# Designing a nanobody against a TOMM propeptide domain protein

The target is a TOMM propeptide domain protein from Chromatiaceae.

Target sequence: MNDQSNQYQQLIAKCWADEAFKQRLLADPAGTLKAEGVAVPDGVKINALENTAQVLNLVIPARRTDLADEELSGTAGGTGYT

Starting nanobody, numbered sequentially along the chain: QVQLVETGGGLVQAGGSLRLSCAASGRGKIFGRMAWFRQAPGTEREFVALISRGGSTRYADSVKGRFVISRDNDKNMAYLQMNSLKSEDTAIYYCGAEVMLFGNPVYPNGKGPYWGQGTQVTVSS

Backbone model:
């Protein structure tokens, strides 16, 4: 339970089990994550969105150009965003 | 909250070696790509080397074959081994790192990655 992957899975399981918790996360993601012990960086806005059977939230990642733009050119297979 | 601190700079003779360290701090933070940049007086900051969290590396042509970047993910450390140093390597060296949240790079206040204060490397002939 020491990495963010485990924290994320536990967060999702809690949303499925506790509707009030899910509604708090949707309304105030950063505050709710901090209360759960997630190390949320200052100055980052977080949106929480729920997929349903009929609604898919499509996420378009930010381009990661700020460390080395020339080093991101030609990066194979989309790995330049991780 | 997040700080990057470079150490290991100093004065060295041409042909010599130095090892720079970058300690990234922040309880519970995960750091993505880490990189070294340098800036000599009167020039723009220039890319030196980058290492992904998975260990993939990139180097500027001017340092390829002489410099080696590495990292320790458990300690949130990055290292730059600088061999066969030349006078043109004289610069302030800066460490940069991405902070990750749930597998995504995050950019506090929209400003890009975190940067350290730099460490001076001076190569004398």
């Amino acid at each position: 339970m020491n990495d963010q992957s485990n924290q994320y899975q536990q967060l999702i399981a809690k949303c499925w089990a506790d509707e009030a918790f899910k509604q708090r996360l949707l309304a105030d993601p950063a505050g709710t994550l901090k209360a759960e012990g997630v190390a949320v960086p200052d100055g980052v806005k977080i949106n929480a969105l729920e997929n349903t059977a009929q609604v898919l939230n499509l996420v378009i990642p930010a381009r990661r150009t700020d460390l080395a733009d020339e080093e991101l050119s030609g990066t194979a297979g989309g790995t330049g965003y991780t | 909250q997040v700080q990057l601190v470079e150490t290991g700079g100093g004065l060295v003779q041409a042909g010599g070696s130095l090892r720079l360290s970058c300690a990234a701090s922040g309880r519970g933070k995960i750091f993505g790509r880490m990189a070294w940049f340098r800036q000599a007086p009167g020039t723009e900051r220039e890319f030196v080397a980058l290492i992904s969290r998975g260990g993939s590396t990139r180097y500027a042509d001017s340092v390829k074959g002489r410099f080696v970047i590495s990292r320790d993910n458990d300690k949130n450390m990055a290292y730059l081994q600088m061999n066969s140093l030349k006078s043109e390597d004289t610069a302030i060296y800066y460490c940069g790192a991405e902070v990750m949240l749930f597998g995504n790079p995050v950019y506090p206040n929209g400003k890009g990655p975190y940067w350290g204060q730099g460490t001076q490397v001076t190569v004398s002939s």

Every structure and binding effect described here is inferred by computation, and none has been measured.

## Positions across the nanobody's three loops

Is Leu101 to Ala, in CDR3, a gain-of-affinity mutation? No, predicted affinity falls sharply. Leu101 rests against the target's Ile46, whereas the Ala variant has no reliable binding pose. A lone methyl group is probably too small to fill this greasy spot.

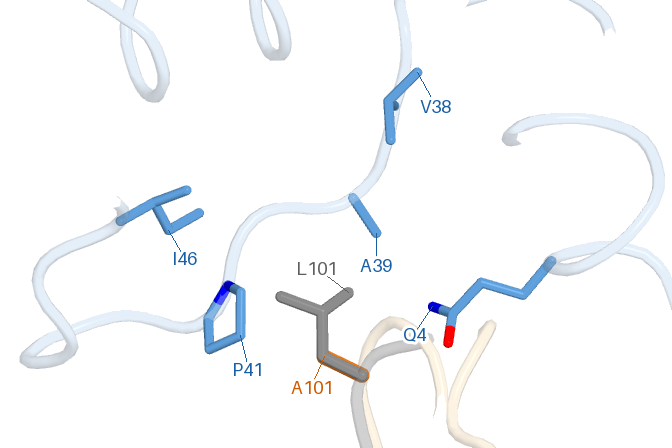
Leu101 to Ala near target Val38, Pro41 and Ile46, with the old side chain gray, the new one orange and the target's residues blue. These views use one predicted model apiece and draw its polar contacts as dashes; the description keeps to bonds found in a majority of the models.

Does Tyr59 to Ser, in CDR2, rate as positive, negative or null for predicted affinity? Null, most likely. Tyr59 only grazes the target's Glu71, and Ser makes no lasting contact, so the ring seems to contribute little. The starting design remains the current lead.

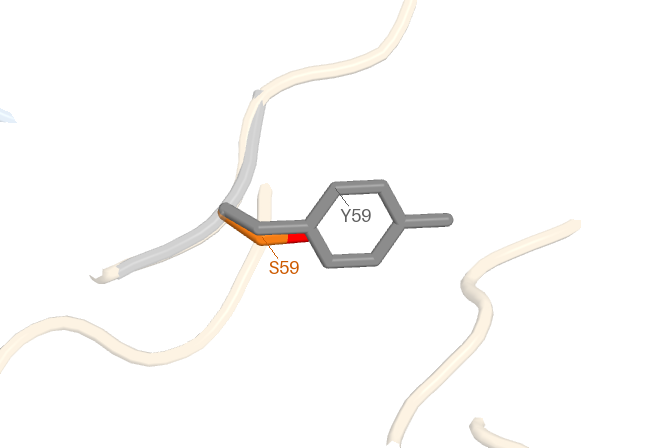
Tyr59 to Ser, with the old binder laid onto the new pose and no target residue close enough to draw.

Is a variant combining Lys29 to Phe in CDR1 and Arg53 to Tyr in CDR2 worth synthesizing for tighter binding? Likely yes: it is predicted to bind better and becomes the current lead. Phe29 keeps Lys's contacts with the target's Ala39 and Pro41 and adds Val40, a nonpolar stretch suited to a ring. Tyr53 brushes the target's Asn2, where Arg had no steady partner. Neither mutation can be credited alone.

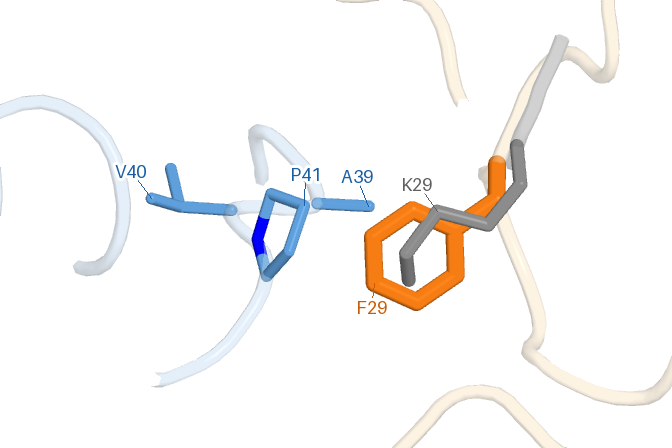
Lys29 to Phe beside target Ala39, Val40 and Pro41.

Does Gly28 to Ser, in CDR1, gain affinity? No, predicted binding weakens. Gly28 lightly touches the target's Gln4 and Ala39, while Ser reaches only Ala39. The pose shifts, and the binder's Met100 loses its backbone hydrogen bond to Gln4. The loop may need glycine's flexibility.

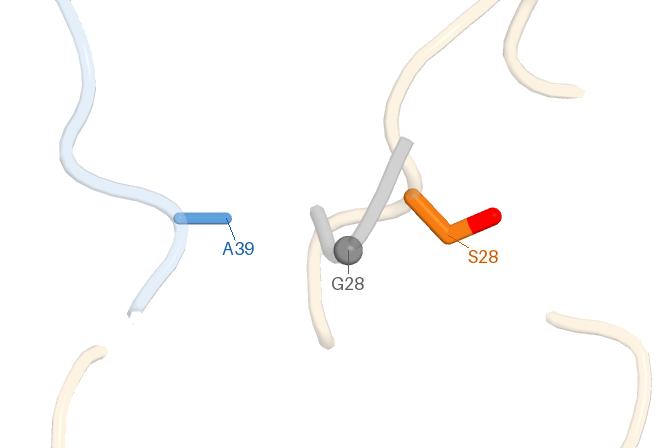
Gly28 to Ser beside target Ala39.

## CDR3 and CDR1

How does Pro108 to Val, in CDR3, rate for predicted affinity? Positive, most likely, and it joins the current lead. Pro lies against the target's Val44, and Val covers Gly43 as well. Binder residues Phe102, Tyr107 and Gly112 gain contacts with target Gln7, Ala62 and Asp66, respectively, the last a backbone hydrogen bond. In exchange, the binder's Leu101 loosens from Ile46 and its Asn109 loses a backbone bond to Gly43. Removing proline's constraint may let the loop settle differently.

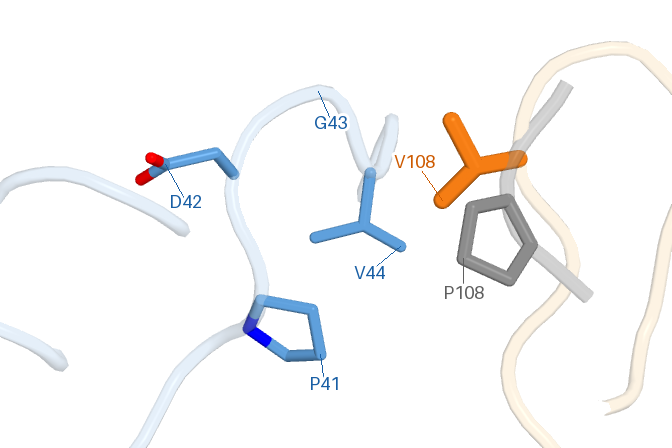
Pro108 to Val beside target Pro41, Asp42, Gly43 and Val44.

Is Leu101 to Ile together with Gly103 to Tyr worth making? No, it is predicted to bind far worse. In the current lead, Leu101 skims the target's Gln4, Leu33, Val38, Ala39 and Ile46, and Gly103 skims Gln4. The variant finds no dependable pose. Branching near the backbone at 101 or bulk at 103 could be responsible.

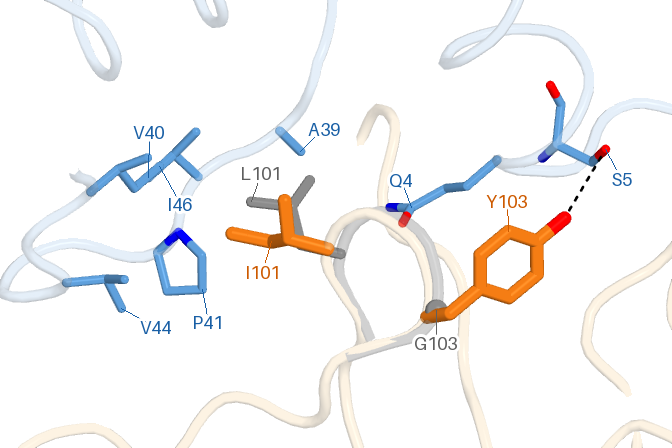
Leu101 to Ile and Gly103 to Tyr near target Gln4, Pro41, Val44 and Ile46.

Is Met100 to Thr, in CDR3, a gain for affinity? No, the computed loss is large. Met100 makes a backbone hydrogen bond to the target's Gln4 and leans on its Tyr81, while Thr merely brushes Gln4. The binder's Leu101 regains Ile46, but its Tyr107, Val108 and Gly112 lose their holds on Ala62, Val44 and Asp66. A short, branched side chain seems to unsettle the wider loop.

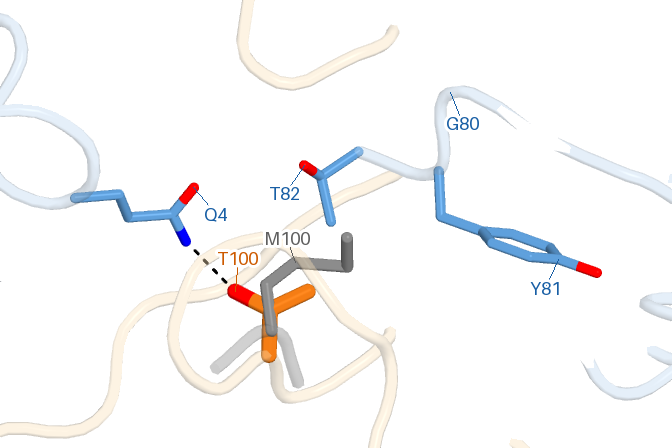
Met100 to Thr near target Gln4, Gly80, Tyr81 and Thr82.

Is Phe29 to Ile with Gly103 to Pro positive, negative or null? Strongly negative, by prediction. Phe29 covers the target's Ala39 to Pro41 and Gly103 sits lightly by Gln4, but the variant cannot be placed with confidence. Ile lacks the flat ring and Pro restricts the backbone, and either might be the cause.

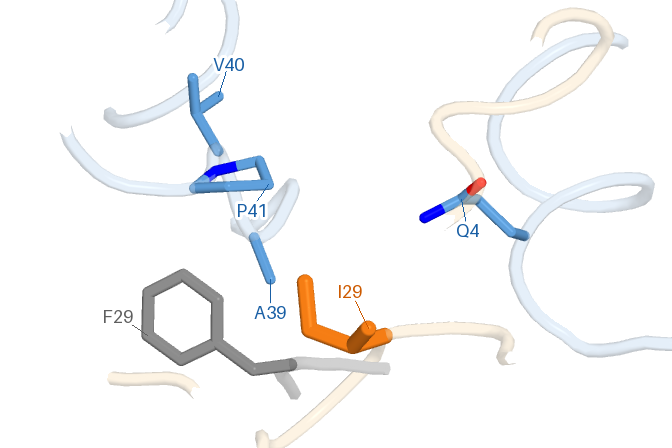
Phe29 to Ile near target Gln4, Ala39, Val40 and Pro41.

## Charged and nonpolar side chains in the loops

Would Tyr53 to Val plus Glu98 to Gln be worth synthesizing? No, binding is expected to be much weaker. Glu98, in CDR3, forms a salt bridge with the target's Arg64 and contacts Leu67, while neutral Gln meets Leu72 instead. Position 53 trades a faint touch on target Tyr81 for one on Asn2. The pose moves, parting binder Leu50, Phe102 and Pro105 from Leu67, Gln4 and Arg64. The lost charge is a plausible cause, though this round does not isolate it.

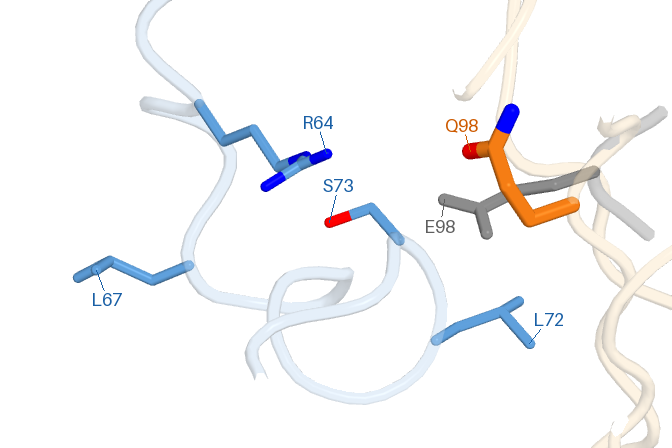
Glu98 to Gln near target Arg64, Leu67, Leu72 and Ser73.

Does Phe29 to Tyr raise affinity? No, modelled affinity drops. Tyr keeps the target's Ala39 and Pro41 but gives up Val40. Binder Val106, Val108 and Gly112 also lose contacts with Pro41, Val44 and Asp66. The added hydroxyl probably fits poorly on this nonpolar surface.

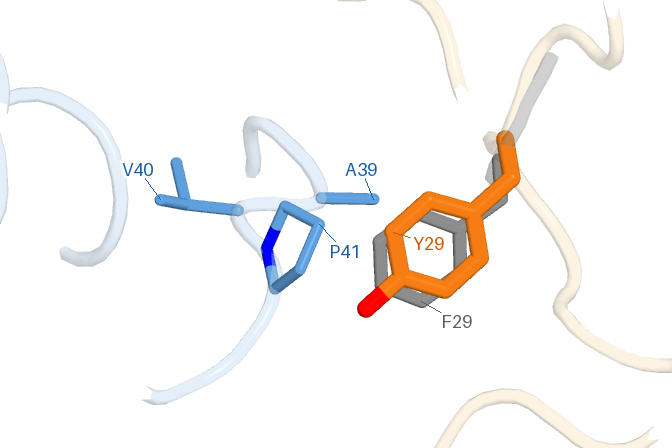
Phe29 to Tyr beside target Ala39, Val40 and Pro41.

How does Leu101 to Phe with Pro105 to Gly rate? Heavily negative for predicted affinity. Leu101's light contacts and Pro105's packing against the target's Arg64 give way to no credible pose. Phe may crowd the site, or Gly may slacken CDR3.

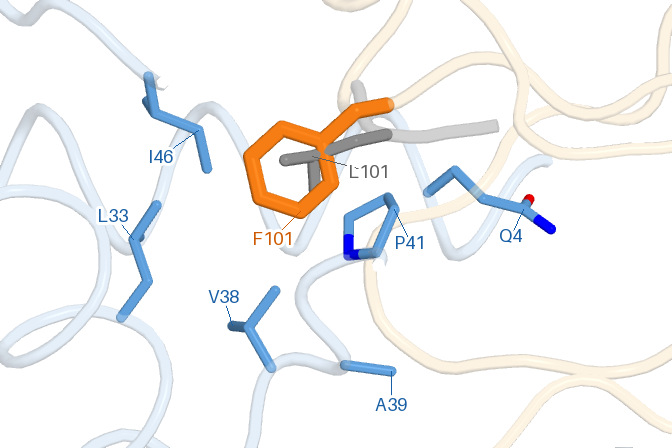
Leu101 to Phe near target Leu33, Val38, Pro41 and Ile46.

Is Met100 to Val worth making for a tighter binder? No, it is predicted to bind worse, though by less than the Thr variant. Val preserves the backbone hydrogen bond to the target's Gln4 but loses Tyr81. Both replacements are short and branched, which suggests that Met's reach matters.

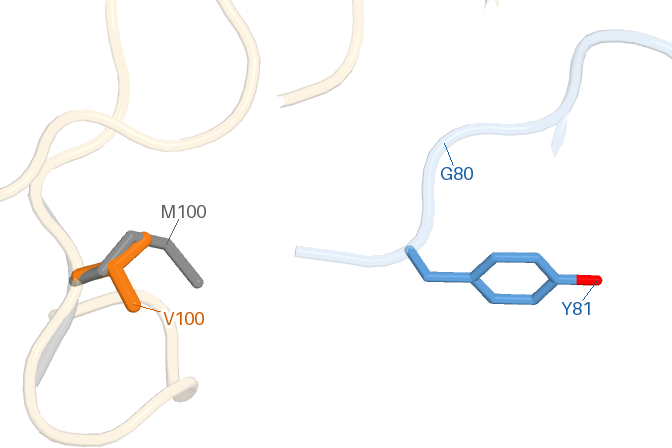
Met100 to Val near target Gly80 and Tyr81.

Is Phe102 to Ile, in CDR3, a gain-of-affinity mutation? No, predicted affinity falls steeply. Phe102 makes a backbone hydrogen bond to the target's Gln4 and nestles among helix residues Gln4, Gln7, Tyr8 and Leu33, plus Val38. Ile yields no trustworthy pose, so this pocket appears to need a broad ring as well as hydrophobicity.

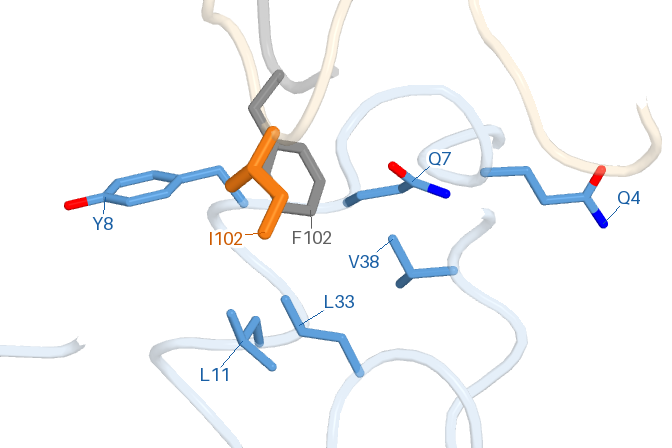
Phe102 to Ile among target Gln4, Gln7, Tyr8, Leu11, Leu33 and Val38.

Is Val108 to Leu positive, negative or null? Most likely negative, with a large predicted loss. Leu retains the target's Gly43 but loses Val44, and the binder's Phe102 slips off Gln7. Val's compact shape seems to fit better than either rigid Pro or longer Leu.

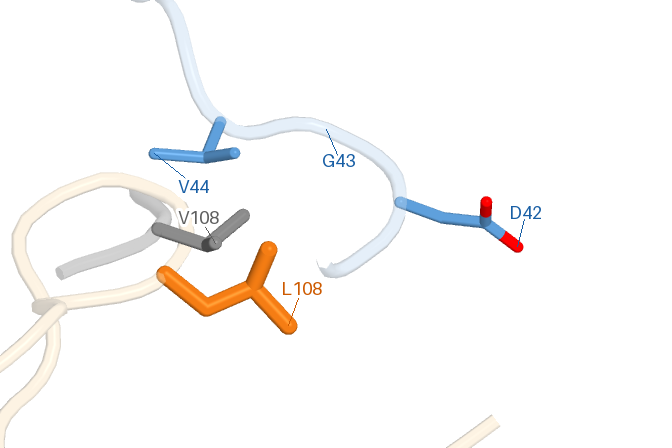
Val108 to Leu beside target Asp42, Gly43 and Val44.

## CDR2 and CDR1

Is Gly54 to Ile, in CDR2, worth synthesizing? Likely yes: predicted binding improves, and this becomes the current lead. Gly54 has no steady partner, whereas Ile packs against the target's Thr82 and forms a backbone-to-backbone hydrogen bond with Tyr81. Binder Ile30 and Met100 gain contacts with target Asn2 and Gly80, and Gly103 gains a backbone bond to Tyr81. The new side chain may help hold the target's tail in place.

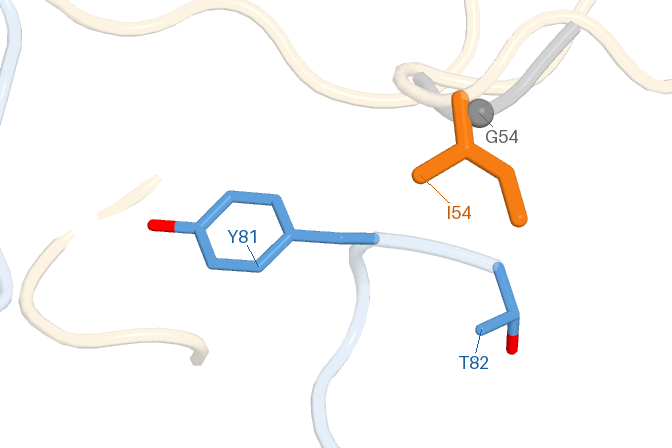
Gly54 to Ile beside target Tyr81 and Thr82.

Does Arg27 to Trp in CDR1, with Ser52 to Leu in CDR2, gain affinity? No, computed binding is far weaker. Either residue at 27 only grazes the target's Ala39. Ser52 packs on the target's Thr82 and hydrogen-bonds to its backbone, while Leu just brushes Leu72. Binder residues 53, 54 and 103 all lose their backbone bonds to Tyr81, although Phe47 and Arg58 pick up target Ala68 and Glu70. The contacts point toward Leu displacing the tail, but Trp may contribute.

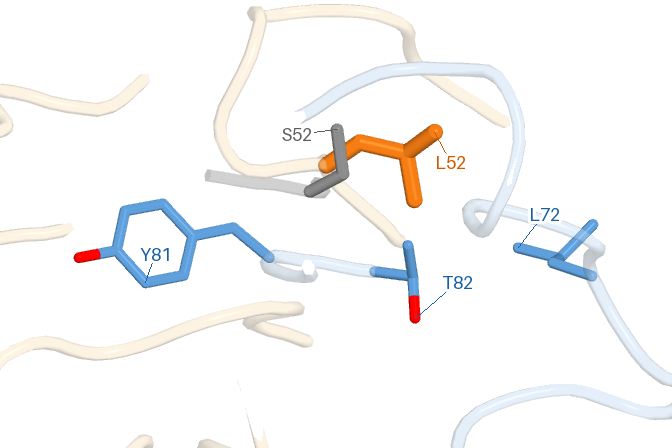
Ser52 to Leu near target Leu72, Tyr81 and Thr82.

## What the target wants from a binder

The best design carries Lys29 to Phe, Arg53 to Tyr, Gly54 to Ile and Pro108 to Val. It is predicted to bind far better than the start, with a confidently modelled interface.

Its sequence: QVQLVETGGGLVQAGGSLRLSCAASGRGFIFGRMAWFRQAPGTEREFVALISYIGSTRYADSVKGRFVISRDNDKNMAYLQMNSLKSEDTAIYYCGAEVMLFGNPVYVNGKGPYWGQGTQVTVSS

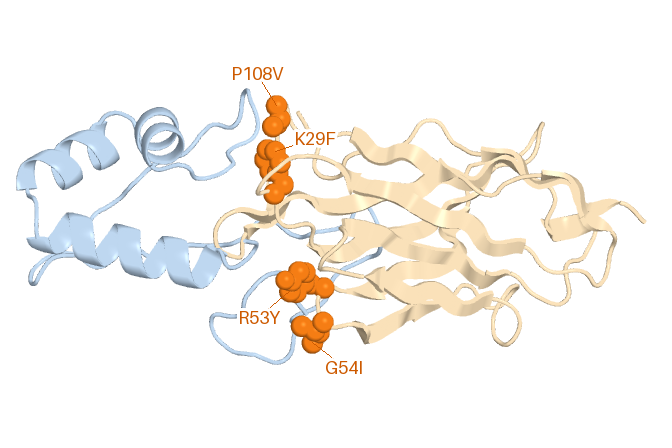
The final complex, with the target pale blue, the binder pale orange and side chains that differ from the start as orange spheres.

The predictions favor nonpolar side chains of particular shapes: Phe102 in the pocket lined by the target's Tyr8, Leu11, Leu33 and Val38, with Leu101 next door, Phe29 across target Ala39 to Pro41, and compact Val108 on Gly43 and Val44. Along the target's tail, Gly80 to Thr82, they favor long, flexible Met100 and Ile54, with small Ser52, Tyr53 and Gly103 supplying hydrogen bonds. They also favor keeping acidic Glu98 opposite the target's Arg64, while binder Phe37, Leu50, Pro113 and Trp115 surround its Leu67.

The predictions argue against Ser at binder position 28, a hydroxyl on the ring at 29, short branched residues at 100, shrinking 101, losing the ring at 102 and lengthening 108. Replacing Ser52, Glu98, Gly103 or Pro105 also looks risky, though that evidence comes only from paired mutations.